Designing a minibinder for a Fulvivirga STAS/SEC14 domain-containing protein

The surface that concerns us is made of helices, strands and loops, with hydrophobic side chains lying among polar and charged ones. It belongs to our target, a STAS/SEC14 domain-containing protein from Fulvivirga.

The target sequence, possibly one domain of the protein: MMSNLIRLHETENGSFDYDPQIPCIISSGEGLMFIDDFRKFMECSLELIYEKIKENGEFGLLVDTRYMEVIGHNDEVGMGNDWKVKAYEAGLRFVAFILPDNIFTLMNIEEYSLQSGDKGTLIIEHFDDMESARNWLKEVI

The starting binder, 79 residues long: SLEMLRAMTEEDLEAYLREIYRDLVNSKAMNSTFEPVPEDVKYASSERERIMFERWKEYIVALKEMIRQAEERLAEVRS

This is the structural model for those sequences.
């Protein structure tokens, strides 16, 4: 099957693709990232989303974390509490995270139903493979 | 386990600690994806998100205890 992804941006920490069929941005993290690099990676996703939502209306974000690892001090980690606020304010309503298989299985997430979405809220869901994440986004967008 | 740690050489303990520290940092980064948002944002917190956030918090606590035990054992081996 021919890829329909359009590469928008690339950094040392990963890549950002546009999938017009969903539509969504696919942010793929790769390799070792310091905490600040992870935060920049997530902020870059929002900048691209903001531009696309202005052009197209409803738009999704798919974040593939399967091939990345955050490293550094254990004192300050994560996206920061304000990432989700910024995402909602940018108009983002649906986010799919793809987690490494071992983490997904550990959390036993398969036993819980996926959200079908409320158009007025930000919905974030988690998956262990690209196909499942893409299919969910296609359904809810 | 304590039995597993007591059987490890200094080199084994150092490698074990490196792996746990890497897992801890990455787990905290991933846990942030489940963190609840203040009410001033229209954010739908699902049952899955709440359960995963609590499970990650418990896992992080467990990793920190594993680190404490391994560091204590490493200090004993080095003394």
């Amino acid at each position: 099957m021919m890829s329909n992804l359009i590469r928008l941006h690339e950094t040392e920490n990963g890549s950002f693709d546009y999938d017009p069929q969903i539509p969504c941005i696919i942010s793929s993290g790769e390799g070792l990232m310091f905490i600040d690099d992870f935060r920049k990676f997530m902020e870059c996703s929002l900048e691209l989303i903001y531009e696309k939502i202005k052009e197209n209306g409803e738009f999704g974000l798919l974040v593939d974390t399967r091939y990345m690892e955050v490293i550094g001090h254990n004192d300050e980690v994560g996206m920061g509490n304000d990432w989700k606020v910024k995402a909602y304010e940018a108009g983002l309503r649906f986010v799919a995270f793809i987690l490494p298989d071992n983490i997904f299985t550990l959390m036993n997430i398969e036993e819980y139903s996926l959200q079908s979405g409320d158009k007025g809220t930000l919905i974030i869901e988690h998956f262990d493979d690209m196909e499942s994440a893409r299919n969910w986004l296609k359904e809810v967008i | 386990s304590l039995e597993m740690l007591r059987a490890m050489t200094e080199e084994d303990l150092e490698a074990y600690l490196r792996e746990i520290y890497r897992d801890l940092v990455n787990s905290k980064a991933m846990n942030s994806t489940f963190e609840p948002v203040p009410e001033d944002v229209k954010y739908a917190s699902s049952e899955r998100e709440r359960i995963m956030f609590e499970r990650w918090k418990e896992y992080i606590v467990a990793l920190k205890e594993m680190i404490r035990q391994a560091e204590e054992r490493l200090a004993e081996v080095r003394s």

All structures and effects on binding described here come from computational prediction, not from experiments. Each step makes substitutions in the best binder so far, called the parent sequence, and is judged against it.

1. Q: In which direction does Leu24Arg/Glu35Pro/Ala44Val push binding? A: Downward, by prediction. The binder's second helix trades a hydrophobic side chain for a charged one, while the following loop gains a rigid proline and a branched valine. Neither this variant nor the start can be placed reliably on the target, so contacts cannot explain the result.

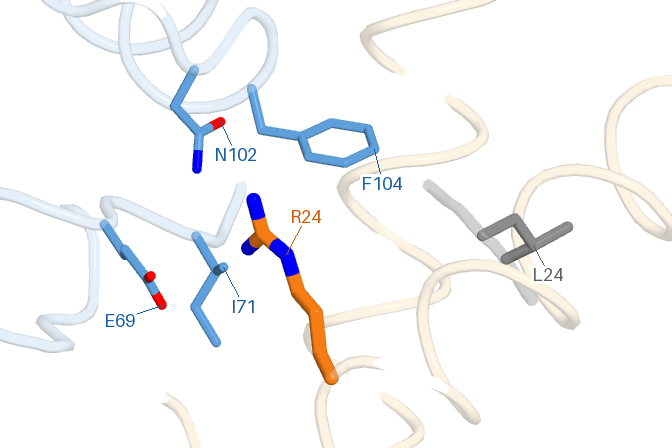
Leu24Arg near target Glu69, Ile71, Asn102 and Phe104, with the old side chain overlaid in gray, the new one orange and target residues blue. These views use one predicted model apiece and draw its polar contacts as dashes; only those that persist from model to model count as bonds in the text.

2. Q: Is binding impaired by Ser32Gly/Trp56Phe? A: Yes, predicted binding is impaired. Glycine may loosen the binder's second helix, and phenylalanine gives the third a smaller ring with no hydrogen-bond donor. The docking remains uncertain.

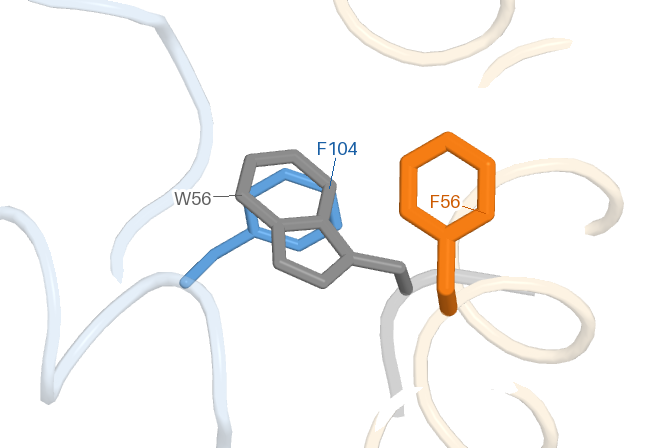
Trp56Phe beside target Phe104.

3. Q: Can you predict how Thr33Gln/Arg48Tyr/Trp56Leu shifts affinity? A: Downward; computed affinity drops. The binder's second helix gains a longer polar side chain, and its third loses a positive charge and an indole ring. There are no dependable contacts to tell us which matters.

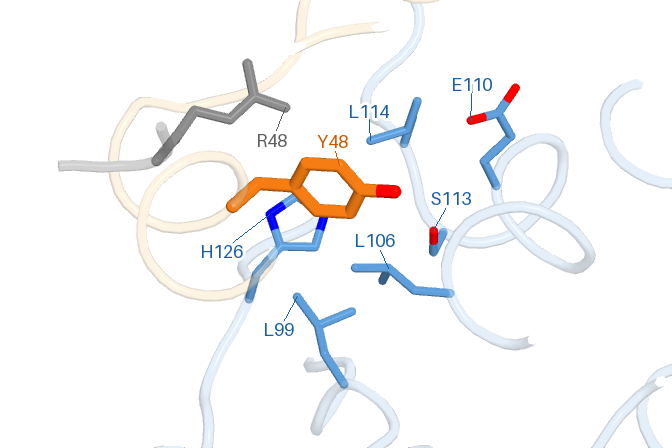
Arg48Tyr with target Leu99, Leu106, Glu110 and His126.

4. Q: Would you expect Val25Leu/Lys42Ile/Arg48Ala to destabilise the complex? A: Yes, the modelled complex is destabilised. Leucine adds bulk to the binder's second helix, while its loop and third helix each lose a positive charge. How the partners meet is still unresolved.

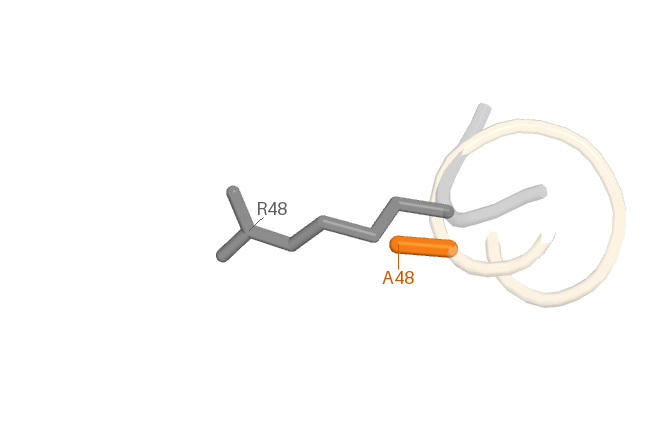
Arg48Ala, with no target residue near enough to draw.

5. Q: Is it true that Arg48Phe/Glu49Met would leave binding unaffected? A: No, binding is expected to drop. Oppositely charged neighbours in the binder's third helix both become hydrophobic. Such groups generally help when buried, and we have no trustworthy interface to show burial.

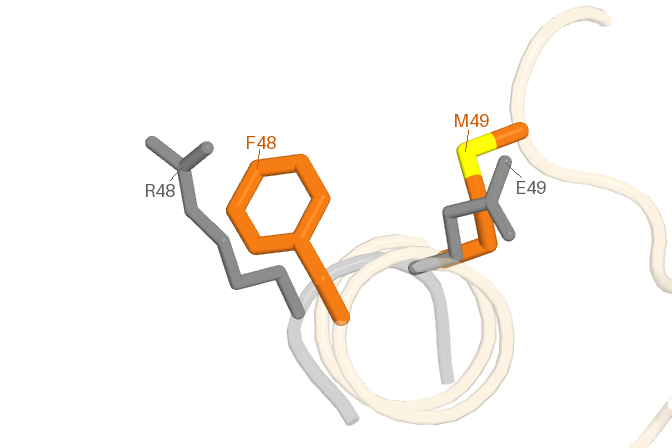
Arg48Phe/Glu49Met, with the old binder overlaid on the new.

6. Q: Which bin takes Lys42Ser/Tyr59Phe: stronger binder, weaker binder, or no change? A: Weaker binder, as modelled. The binder's loop loses a long, charged side chain and its third helix loses a hydroxyl. Without a settled placement, the cause stays open.

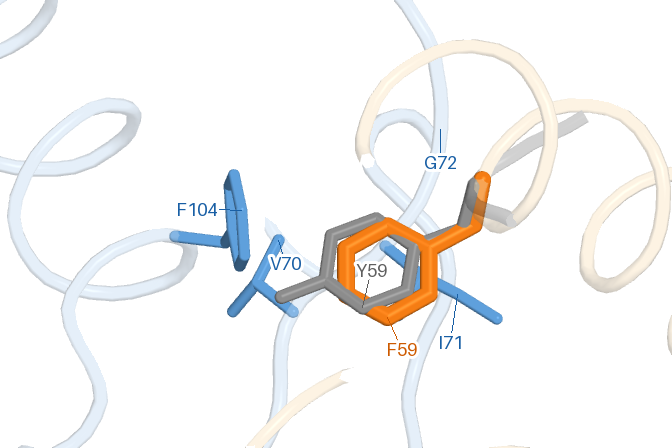
Tyr59Phe with target Val70, Ile71, Gly72 and Phe104.

7. Q: Which way does Thr33Ser/Phe34Thr/Ala44Leu push binding? A: Downward in the prediction. The end of the binder's second helix gives up a methyl group and an aromatic ring, while the loop gains a leucine. Their target partners, if any, are unclear.

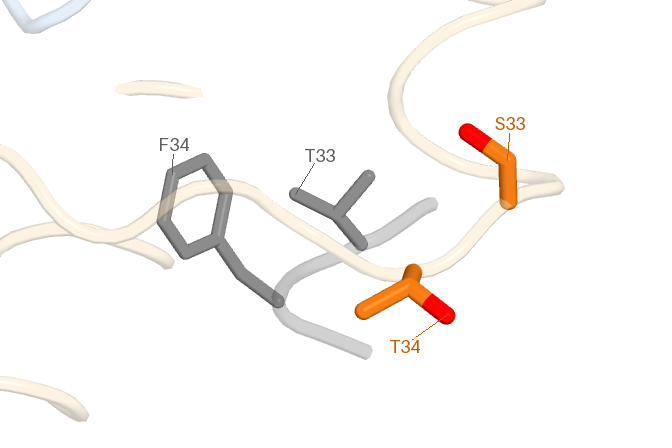
A close view of Thr33Ser/Phe34Thr on the binder.

8. Q: Does Arg48Met impair binding? A: Yes, it is predicted to. Methionine keeps a long, flexible side chain in the binder's third helix but lacks the charged tip. This lone substitution suggests that the tip is useful, although no reliable contact shows why.

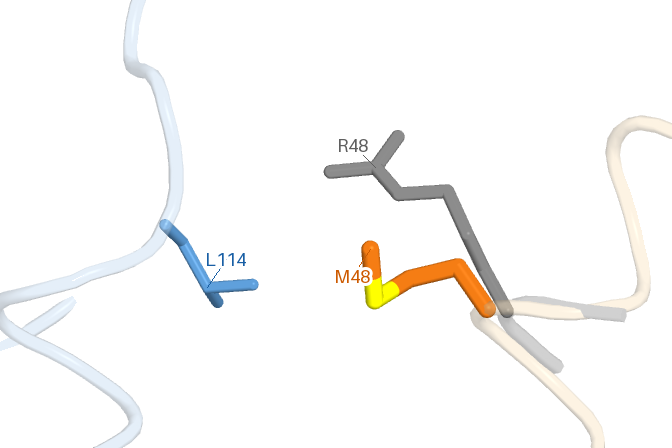
Arg48Met beside target Leu114.

9. Q: What shift in affinity do you predict for Ala44Met/Glu49Pro? A: Neither direction; computed affinity is about the same. The binder's loop gains bulk, and proline replaces an acid early in the third helix. The docking is still undefined, and the parent sequence is kept.

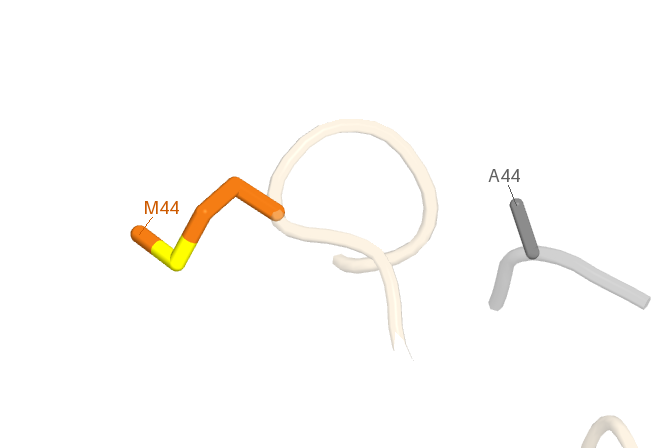
A close view of Ala44Met on the binder.

10. Q: Should Leu24Tyr/Arg48Val destabilise the complex? A: Yes, its predicted stability falls. The binder's second helix gains an aromatic ring, and its third exchanges arginine for valine, a poorer helix former. The placement is too doubtful to blame either.

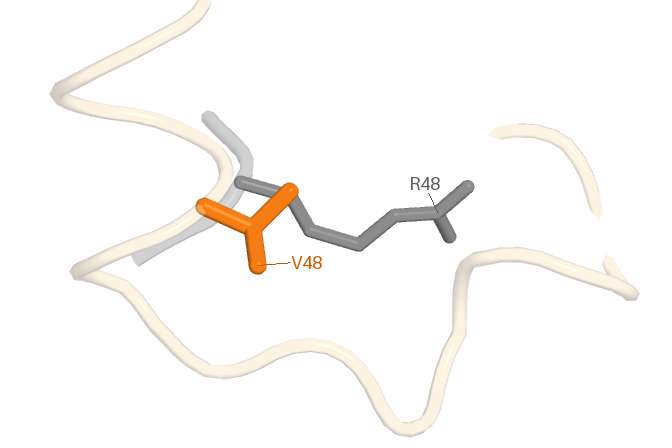
Arg48Val, with the old and new binders superimposed.

11. Q: Would Lys28Tyr/Val41Ile/Trp56Phe leave binding unaffected? A: No, modelled binding drops. A ring replaces a charge in the binder's second helix, a loop side chain grows, and a ring in the third helix shrinks. No firm contacts account for the loss.

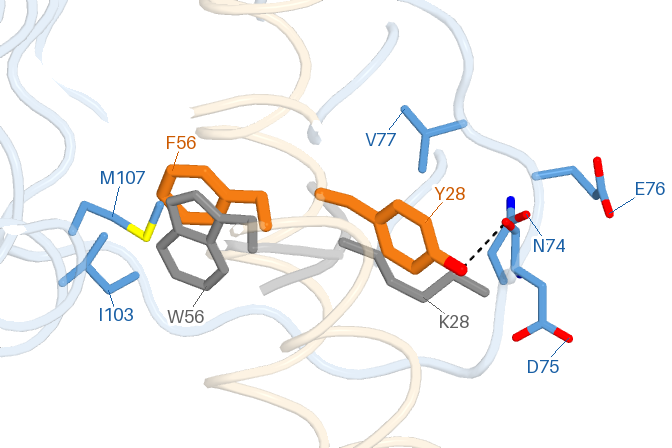
Lys28Tyr/Trp56Phe with target Asn74, Val77, Ile103 and Met107.

12. Q: Where would you sort Lys42Ile/Ile51Thr: stronger binder, weaker binder, or no change? A: Weaker binder, by prediction. The binder's loop becomes more hydrophobic and its third helix more polar, again without a credible docking. The start remains the parent sequence.

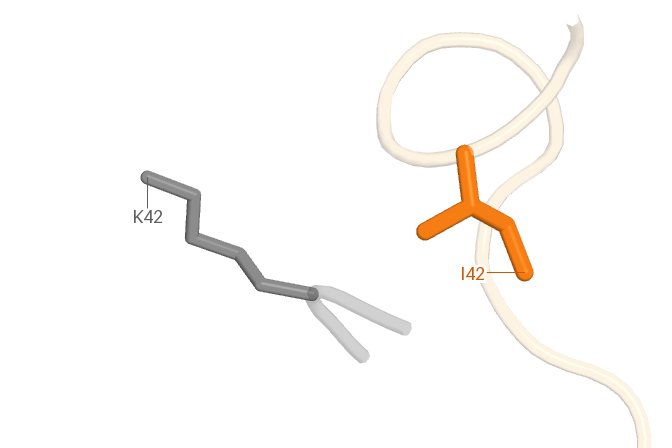
A close view of Lys42Ile on the binder.

13. Q: In which direction does Asn26Leu push binding? A: Upward, and the predicted gain is large. The binder now takes a well-defined position, with Leu26 in its second helix resting against target Thr65 and Pro100. Burying asparagine's amide is costly without hydrogen-bond partners, so leucine probably suits this largely nonpolar spot better, and it also favours a helix. This variant becomes the parent sequence.

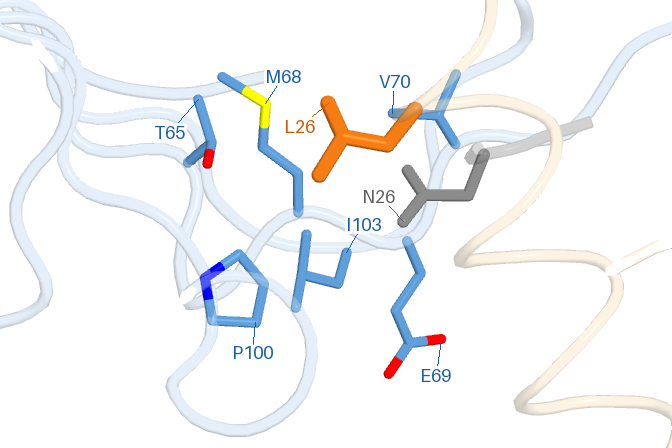
Asn26Leu among target Thr65, Val70, Pro100 and Ile103.

14. Q: Is binding impaired by Tyr43Trp? A: Yes, computed binding is impaired. In the binder's loop, Tyr43 lies against target Lys84, Val85, Tyr88, Thr121 and Leu122, hydrogen-bonding to Thr121 and the backbone of Leu122. Tryptophan keeps only target Tyr88, and binder Val37 also loses contacts, though the second helix gains some. The site seems to suit tyrosine's smaller ring and hydroxyl, and Tyr43 stays.

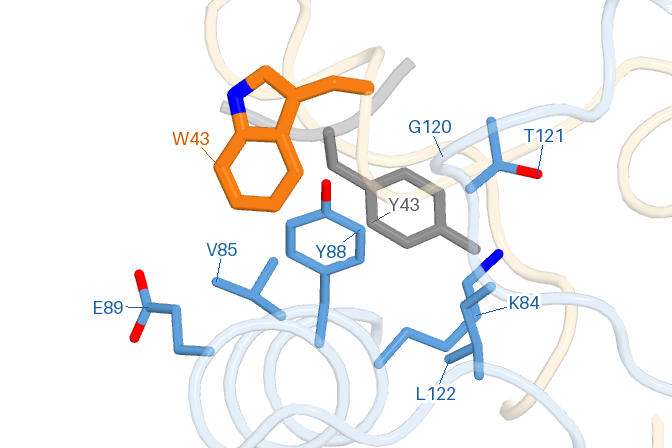
Tyr43Trp with target Lys84, Val85, Tyr88, Thr121 and Leu122.

15. Q: Can you predict which way Ser32Tyr/Glu35Leu/Tyr59Met shifts affinity? A: Downward; affinity is expected to drop. Binder Ser32 hydrogen-bonds to the backbone of target Gly80 and Asn81, and tyrosine trades those bonds for packing against target Phe38, Met42, Met79, Trp83 and Phe97. Binder Leu35 keeps its backbone bond to target Lys84 but loses Asn81, while binder Met59 touches the same residues as before. The lost polar contacts may outweigh the added packing, but no substitution is tested alone, and none is kept.

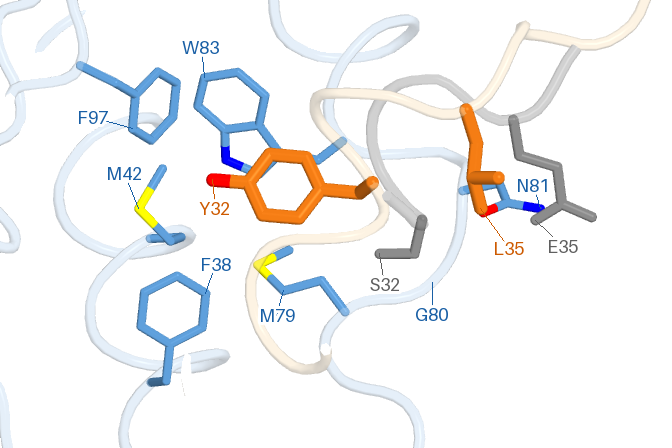
Ser32Tyr/Glu35Leu with target Phe38, Gly80, Asn81, Trp83 and Phe97.

16. Q: Would you expect Ala29Met/Tyr43Arg/Tyr59Phe to destabilise the complex? A: Yes, it is predicted to be less stable. Binder Met29 reaches target Ile35 as well as Phe38, while binder Phe59 lets go of target Ile103. In the binder's loop, Arg43 touches only target Tyr88 and Gly120, without tyrosine's hydrogen bonds. Step 14 makes that loss a plausible cause, though not a proven one. The parent sequence stands.

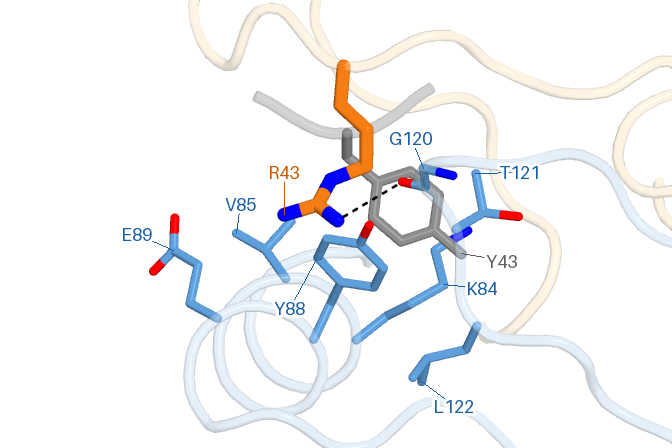
Tyr43Arg with target Tyr88, Gly120, Thr121 and Leu122.

17. Q: Is it true that Arg22Met/Asp23Glu/Arg55Pro would leave binding unaffected? A: No, predicted binding falls sharply. In the parent sequence, Arg22 leans on target Glu69, and Asp23 hydrogen-bonds to target Asn102 and touches Ile103. Binder Arg55 bonds to the backbone of target Leu106 and Met107. The variant no longer docks reliably and is dropped. Proline cannot replace arginine's bonds and may distort the third helix, but the other substitutions could share the blame.

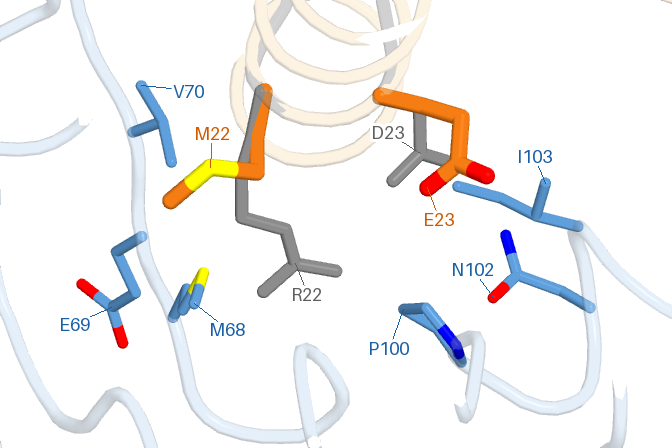
Arg22Met/Asp23Glu in an overlay with target Glu69, Pro100, Asn102 and Ile103.

18. Q: Which bin takes Ala29Phe/Thr33Leu: stronger binder, weaker binder, or no change? A: Stronger binder, as modelled. These positions sit a turn apart on the binder's second helix. Where alanine touches only target Phe38, phenylalanine also reaches Met42, Met79, Gly80 and Phe97. Leucine exchanges threonine's contact with target Met79 for Gly80, Trp83, Phe97 and Ile124, keeping the backbone bond to Lys84. Together they appear to fill a hydrophobic hollow. Elsewhere, some packing is lost and binder Arg48 gains a hydrogen bond to the backbone of target Ile124. Both substitutions join the parent sequence.

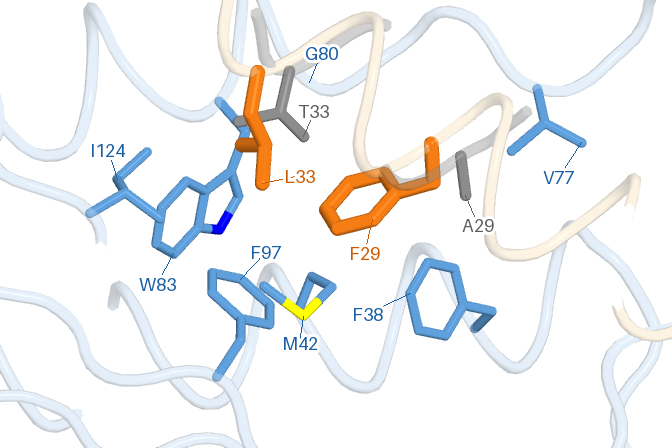
Ala29Phe/Thr33Leu among target Phe38, Met42, Trp83, Phe97 and Ile124.

19. Q: Which way does Glu19Met/Ile20Leu/Tyr59Val push binding? A: Upward, by prediction. In the binder's second helix, Met19 settles against target Asn102, which glutamate only grazes, and Leu20 brushes it where isoleucine has no lasting contact. In the third helix, Val59 keeps target Leu106 and Met107 but gives up Ile103. Binder Arg22 gains target Pro100 and a bond to the Met68 backbone, binder Leu26 reaches target Phe38, and binder Glu35 loses its bond to target Asn81. A small resettling may explain the gain, but no single substitution can be credited. All three are kept.

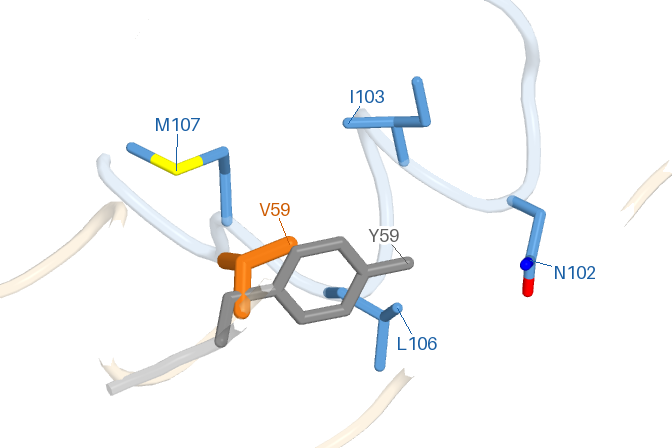
Tyr59Val with target Asn102, Ile103, Leu106 and Met107.

The best design overall carries Glu19Met/Ile20Leu/Asn26Leu/Ala29Phe/Thr33Leu/Tyr59Val. It has a well-defined modelled interface and is predicted to bind far better than the start.

Its sequence: SLEMLRAMTEEDLEAYLRMLYRDLVLSKFMNSLFEPVPEDVKYASSERERIMFERWKEVIVALKEMIRQAEERLAEVRS

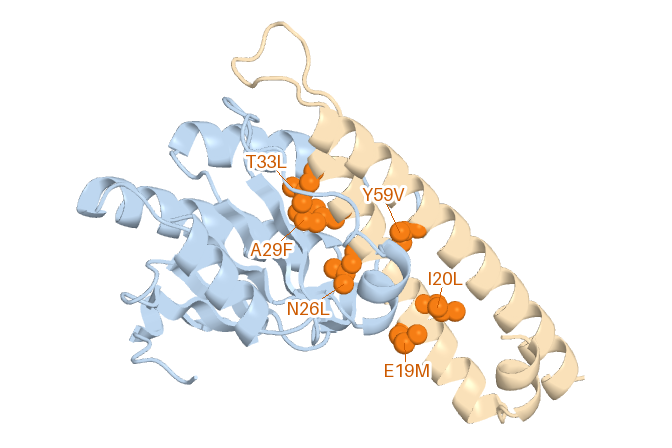
The whole final complex, with the target pale blue, the binder pale orange and side chains that differ from the start as orange spheres.

So what does this target want from a binder? Above all, the predictions favour a hydrophobic face on the second helix. Leucine at binder position 26, against target Thr65 and Pro100, has the clearest support. Phenylalanine at 29 and leucine at 33 are favoured as a pair, covering the patch around target Phe38, Trp83 and Phe97.

Around that core, the predictions favour specific polar contacts. Binder Tyr43 combines ring packing with a bond to the backbone of target Leu122. Binder Asp23 bonds to target Asn102, and binder Arg22, Ser32 and Arg55 hold the target's backbone. Binder Arg48 and Glu49 form salt bridges with target Glu125 and Lys84, respectively. On the binder's third helix, Trp56 covers target Leu99, Ile103, Met107 and His126, while valine suffices at binder position 59, at least alongside Met19 and Leu20.

The predictions argue against asparagine at binder position 26, tryptophan at 43 and removing the charge at 48. Less certainly, because these substitutions come only in combinations, they also discourage replacing Ser32, shrinking Trp56 or putting proline at 55.